# Reshaping an antibody against a bacterial protein

The target is a bacterial 4Fe-4S Mo/W bis-MGD-type domain-containing protein.

Target sequence: MKQLIARALCRFGWLRYDLIVLPIAQHPGKTPVPPGELWLVIDSGVNKWACMSCPGGCGVQISLSLNPNRRPRWSVDTDFWGRPTIFPSVHQHRACACHFWVKNGLIEWCR

Starting antibody Fv, with heavy (HC) and light (LC) chains each numbered sequentially: VH: QVQLVQSGAEVKKPGASVKVSCKASGYTSTTDSIHWVRQAPGQGLEWMGRIIIKGPDEKYAPRLQDRVTMTRDTSTSTVYMELSSLRSEDTAVYYCARYQWRDPPQLYWGQGTTVTVSS VL: DVVMTQSPLSLPVTLGQPASISCKSSQSLVDSYGNTYLNWFQQRPGQSPRRLIYEASNRASGVPDRFSGSGSGTDFTLKISRVEAEDVGVYYCMQYYQASRTFGQGTRLEIK

Every structure and binding effect here is a computer prediction, presumably a fair guess but not a measurement.

## 1. HC Trp101

Q: With the starting design as the template (the best design so far), what does phenylalanine in place of HC Trp101 do?

A: It is predicted to diminish binding sharply. This CDR-H3 tryptophan nestles against target Leu19, Pro35, Gly36 and Met52 through Pro55, and hydrogen-bonds to Ser53 and the Cys54 backbone. Phenylalanine is smaller and lacks the ring NH, which may explain why the variant cannot be placed reliably on the target.

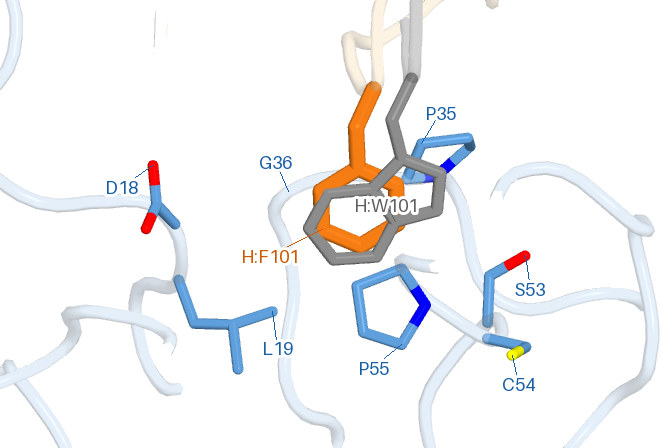
Phenylalanine (orange) in place of HC Trp101 (gray), with target residues in blue, including Leu19, Pro35, Ser53 and Cys54. Dashes in these pictures mark polar contacts in a single prediction; the description keeps to bonds found in a majority of the models.

## 2. HC Thr30, HC Pro56 and LC Tyr37

Q: What happens with tyrosine in place of HC Thr30, glutamine in place of HC Pro56 and tryptophan in place of LC Tyr37?

A: Predicted binding is greatly diminished. In the template, HC Thr30 hydrogen-bonds to target Asp18 and Trp109, HC Pro56 rests on Trp109 and Arg111, and LC Tyr37 leans on Val60. The variant's structure is uncertain, and this result alone cannot single out a responsible swap.

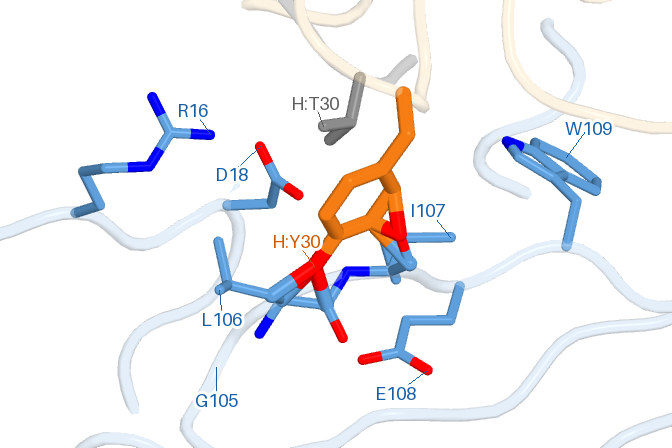
Tyrosine in place of HC Thr30, near target Arg16, Asp18, Ile107 and Trp109.

## 3. HC Thr30

Q: How does leucine in place of HC Thr30 fare?

A: It is predicted to diminish binding severely, leaving no dependable bound structure. This CDR-H1 threonine bonds to target Asp18 through its hydroxyl and to Trp109 through its backbone. Leucine's hydrocarbon side chain probably leaves the aspartate short of a polar partner.

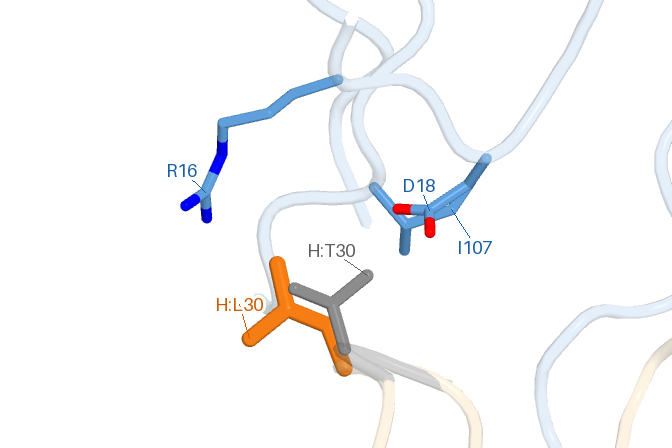
Leucine in place of HC Thr30, beside target Arg16, Asp18 and Ile107.

## 4. LC Tyr37

Q: What does tryptophan in place of LC Tyr37 do on its own?

A: The swap is predicted to diminish binding. The larger CDR-L1 ring keeps tyrosine's contact with target Val60 and also reaches Gly59. These contacts do not explain the decline, but they show that touching more of the target need not help.

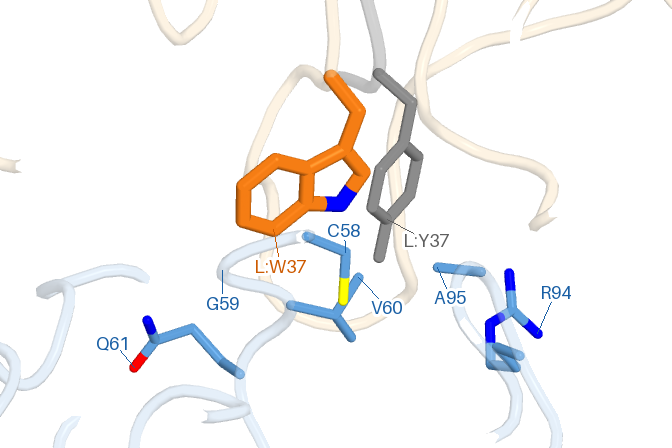
Tryptophan in place of LC Tyr37, near target Gly59, Val60 and Arg94.

## 5. HC Pro56

Q: What about aspartate in place of HC Pro56?

A: Modelled binding is diminished, and the new contacts are uncertain. The CDR-H2 proline lies against target Trp109 and Arg111, with its backbone hydrogen-bonded to the latter. Aspartate could in principle pair with arginine, but proline's nonpolar ring or rigidity seems to matter more.

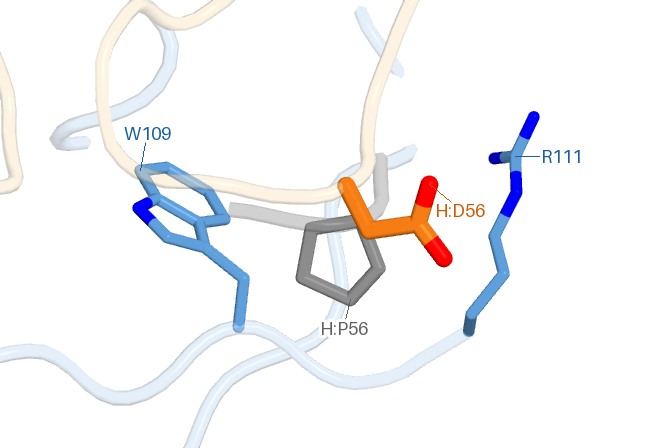
Aspartate in place of HC Pro56, beside target Trp109 and Arg111.

## 6. LC Tyr96

Q: What follows from tryptophan in place of LC Tyr96?

A: This variant is predicted to diminish binding greatly. The CDR-L3 tyrosine sits against target Cys58. Tryptophan may be too bulky here, though the variant gives no trustworthy structure to check that against.

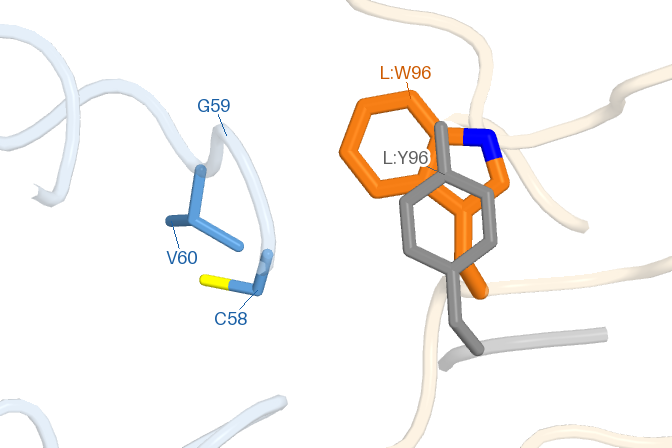
Tryptophan in place of LC Tyr96, near target Cys58, Gly59 and Val60.

## 7. HC Arg50, HC Trp101 and LC Tyr37

Q: How do serine in place of HC Arg50, phenylalanine in place of HC Trp101 and phenylalanine in place of LC Tyr37 act together?

A: They are predicted to diminish binding steeply, with no clear placement on the target. Serine is probably too short to keep HC Arg50's hydrogen bond to the target Cys96 backbone, while LC Phe37 might still meet Val60. The HC Trp101 swap causes a large drop by itself, so the others cannot be judged.

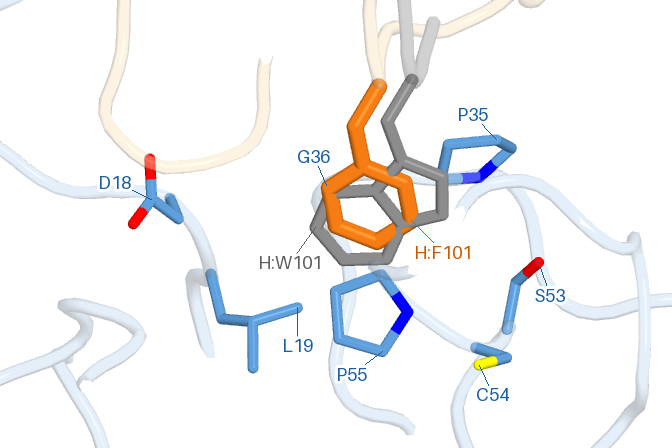
Phenylalanine in place of HC Trp101, among target Leu19, Pro35, Ser53 and Pro55.

## 8. HC Arg102

Q: What is the effect of methionine in place of HC Arg102?

A: It is predicted to diminish binding. Both side chains only graze target Pro35 from CDR-H3, so the contacts offer no explanation.

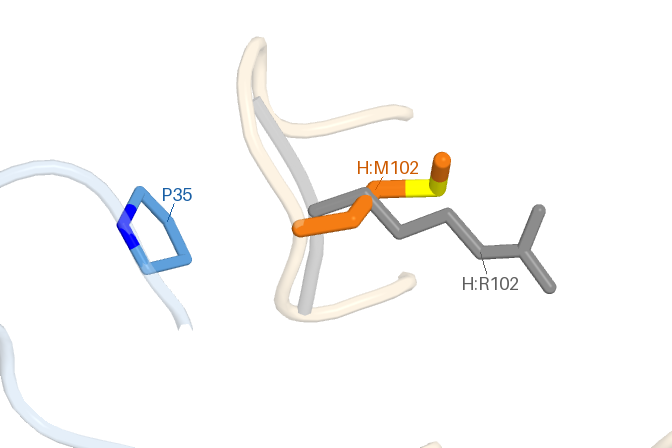
Methionine in place of HC Arg102, next to target Pro35.

## 9. HC Trp101

Q: How does tyrosine in place of HC Trp101 perform?

A: Expected binding is sharply diminished, and the complex is poorly defined. Tyrosine can donate a hydrogen bond, yet it fares badly, as phenylalanine does. The patch around target Ser53 and Cys54 apparently needs tryptophan's broad double ring, its precisely placed NH, or both.

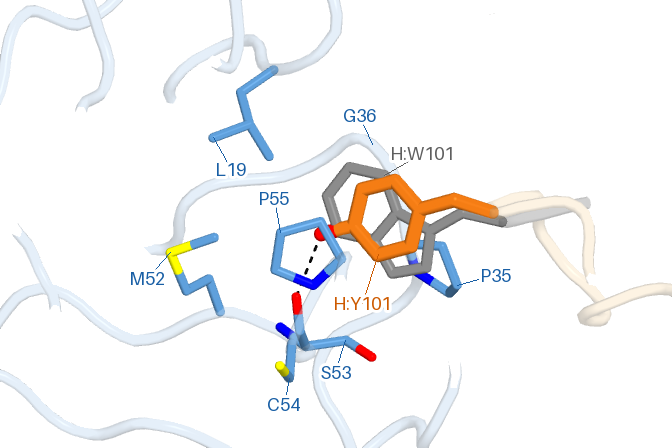
Tyrosine in place of HC Trp101, near target Leu19, Pro35 and Met52 through Pro55.

## 10. HC Thr30

Q: What does arginine in place of HC Thr30 do?

A: It is predicted to boost binding, and this variant becomes the template. Arginine turns the hydrogen bond with target Asp18 into a salt bridge, adds a bond to the Ile107 backbone and keeps its own backbone bond to Trp109. These gains seem to outweigh the nearby positive charge of target Arg16. Pairing well with Asp18 may be the key, since leucine cannot and tyrosine's stiff ring may misplace its hydroxyl.

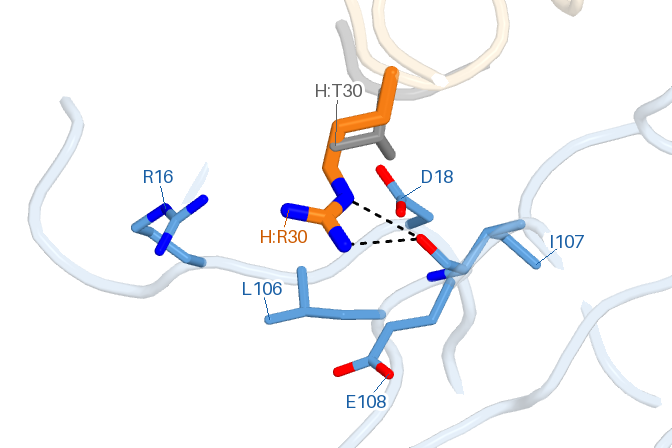
Arginine in place of HC Thr30, beside target Arg16, Asp18 and Ile107.

## 11. LC Gln98

Q: What comes of leucine in place of LC Gln98?

A: Predicted binding is essentially unchanged, so glutamine stays. Either residue merely brushes target Ala95, suggesting that this CDR-L3 side chain contributes little.

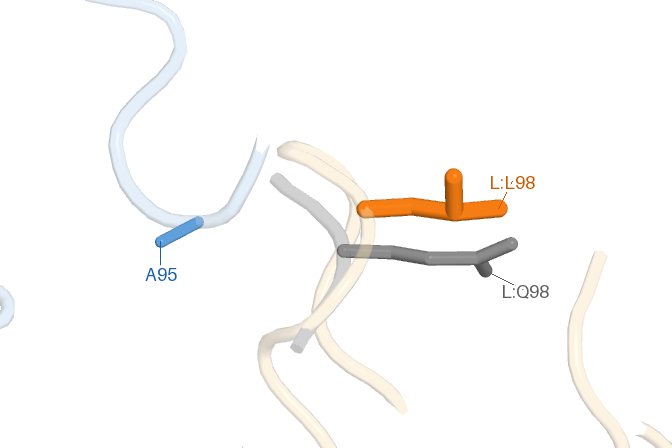
Leucine in place of LC Gln98, near target Ala95.

## 12. HC Gln100, HC Arg102 and HC Asp103

Q: What happens with valine in place of HC Gln100, alanine in place of HC Arg102 and asparagine in place of HC Asp103?

A: Together these CDR-H3 swaps are predicted to boost binding, and all enter the template. HC Val100 skims target Gly57, whereas glutamine has no consistent partner. HC Ala102 still grazes Pro35, and HC Asn103 keeps Pro35 but releases Pro34.

Elsewhere, HC Trp101 gains a hydrogen bond to the target Ser53 backbone while losing its packing against Met52 and Ser53. HC Thr31 now meets target Trp109 and HC Pro105 meets Gly59, but LC Asp31 loses its salt bridge to Arg94. The loop may be settling differently, and no single swap can take the credit.

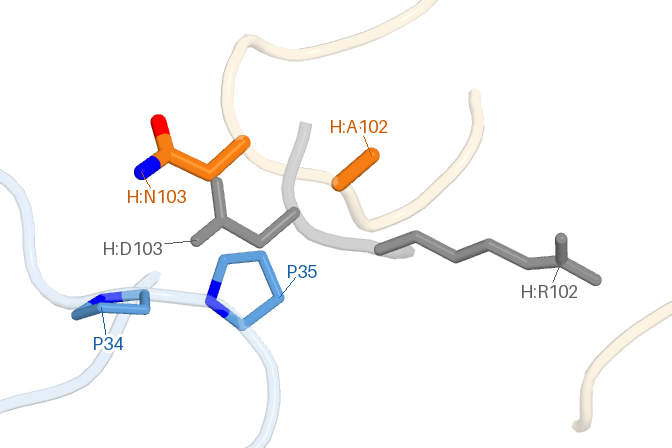
Asparagine in place of HC Asp103 and alanine in place of HC Arg102, beside target Pro34 and Pro35.

## 13. LC Ser32

Q: How does aspartate in place of LC Ser32 fare?

A: Modelled binding stays about level, and the template keeps serine. Neither residue makes lasting contact from this CDR-L1 position, so the added charge probably finds no partner.

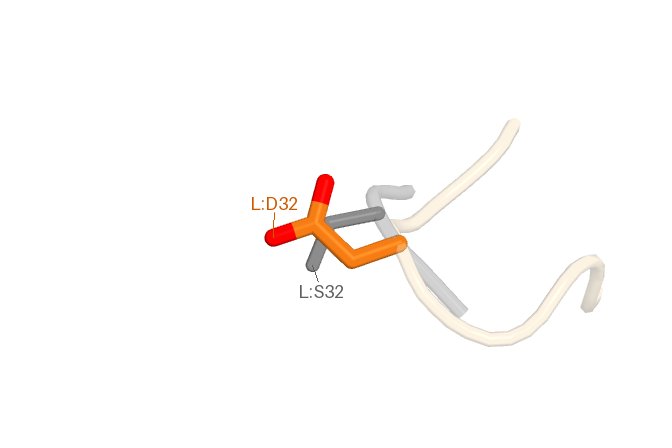
Aspartate in place of LC Ser32, with no target residue near enough to show.

## 14. LC Tyr33

Q: What does aspartate in place of LC Tyr33 do?

A: It is predicted to make little difference and is not kept. Tyrosine's faint contact with target Ser63 disappears, which suggests that it matters little in this template.

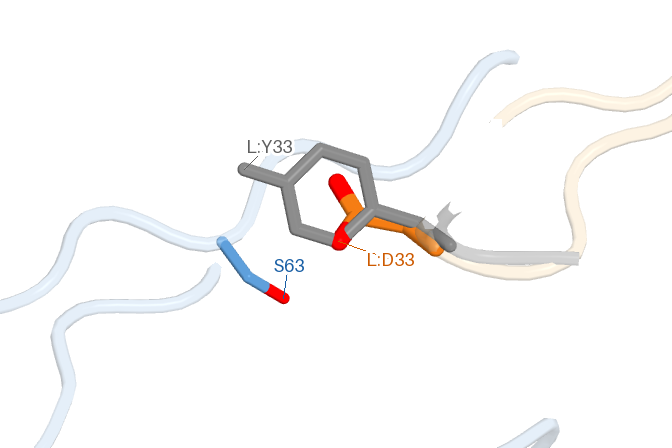
Aspartate in place of LC Tyr33, with target Ser63.

## 15. HC Ile52, LC Tyr37 and LC Tyr97

Q: What results from threonine in place of HC Ile52, aspartate in place of LC Tyr37 and histidine in place of LC Tyr97?

A: The combination is predicted to diminish binding heavily, and no convincing complex emerges. In the template, HC Ile52 presses on target Trp109, LC Tyr37 covers Val60, Arg94 and Ala95, and LC Tyr97 both lies against and hydrogen-bonds to Arg94. Each replacement is smaller and more polar, so lost packing is plausible, but their shares cannot be separated.

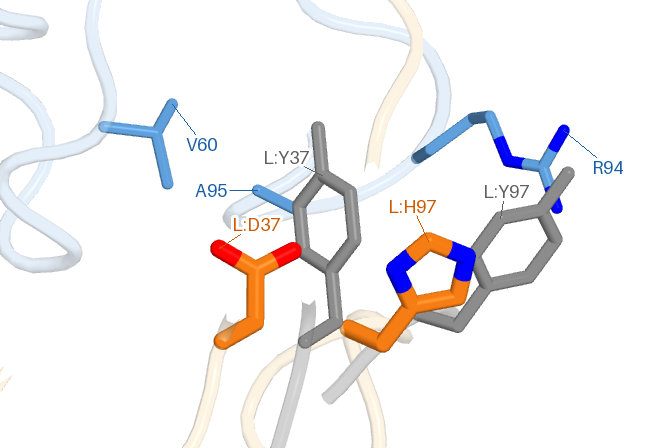
Aspartate in place of LC Tyr37 and histidine in place of LC Tyr97, near target Val60, Arg94 and Ala95.

## 16. LC Arg101

Q: What is the effect of tryptophan in place of LC Arg101?

A: The swap is predicted to boost binding and joins the template. This CDR-L3 position trades a hydrogen bond to the target Ala95 backbone for packing against Cys58 and Ala95, whose small side chains probably suit a broad, mostly nonpolar ring.

HC His35 also comes to rest on target Gly57 and bonds to its backbone, while HC Arg50 bonds to the Gly56 backbone. In exchange, HC Thr31 leaves target Trp109, HC Asn103 leaves Pro35 and HC Pro105 leaves Gly59.

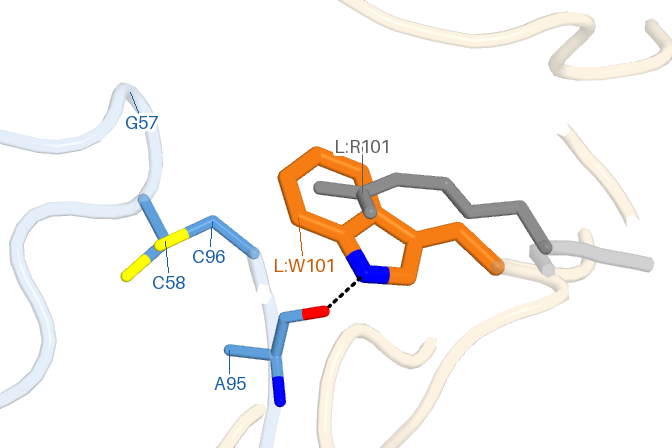
Tryptophan in place of LC Arg101, beside target Gly57, Cys58, Ala95 and Cys96.

## The resulting design

Variant 16 is the best overall and is predicted to bind far better than the start. It carries HC Arg30, Val100, Ala102 and Asn103, plus LC Trp101, and its interface is modelled with confidence.

Final sequence: VH: QVQLVQSGAEVKKPGASVKVSCKASGYTSRTDSIHWVRQAPGQGLEWMGRIIIKGPDEKYAPRLQDRVTMTRDTSTSTVYMELSSLRSEDTAVYYCARYVWANPPQLYWGQGTTVTVSS VL: DVVMTQSPLSLPVTLGQPASISCKSSQSLVDSYGNTYLNWFQQRPGQSPRRLIYEASNRASGVPDRFSGSGSGTDFTLKISRVEAEDVGVYYCMQYYQASWTFGQGTRLEIK

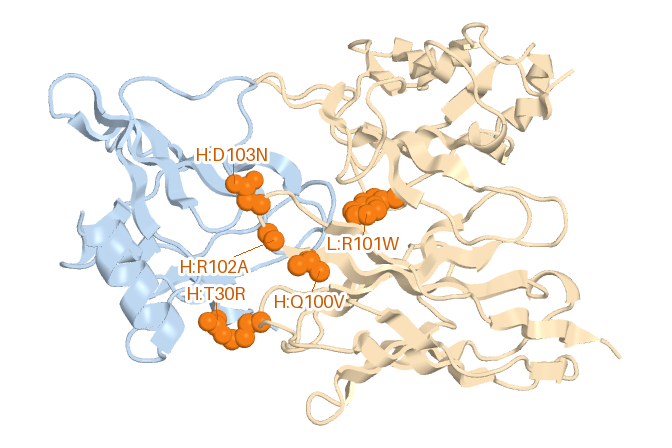
The whole final complex, with the target pale blue, the binder pale orange and side chains that differ from the start as orange spheres.

## What this target wants

The predictions favor tryptophan at HC 101, combining broad packing with hydrogen bonds around target Ser53 and Cys54. They also favor arginine at HC 30 to pair with Asp18, and tryptophan at LC 101 to cover Cys58 and Ala95. Around HC Trp101, uncharged valine, alanine and asparagine are favored as a set, although methionine alone at HC 102 is not.

Supporting contacts appear best left intact: HC Pro56 against target Trp109 and Arg111, LC Tyr37 against Val60, and LC Tyr96 against Cys58. The case for HC Arg50, HC Ile52 and LC Tyr97 is weaker because they change only in combinations.

The predictions disfavor smaller rings at HC 101, leucine at HC 30, aspartate at HC 56 and tryptophan at LC 37 or 96. The swaps tried at LC 32, 33 and 98 hardly move expected binding.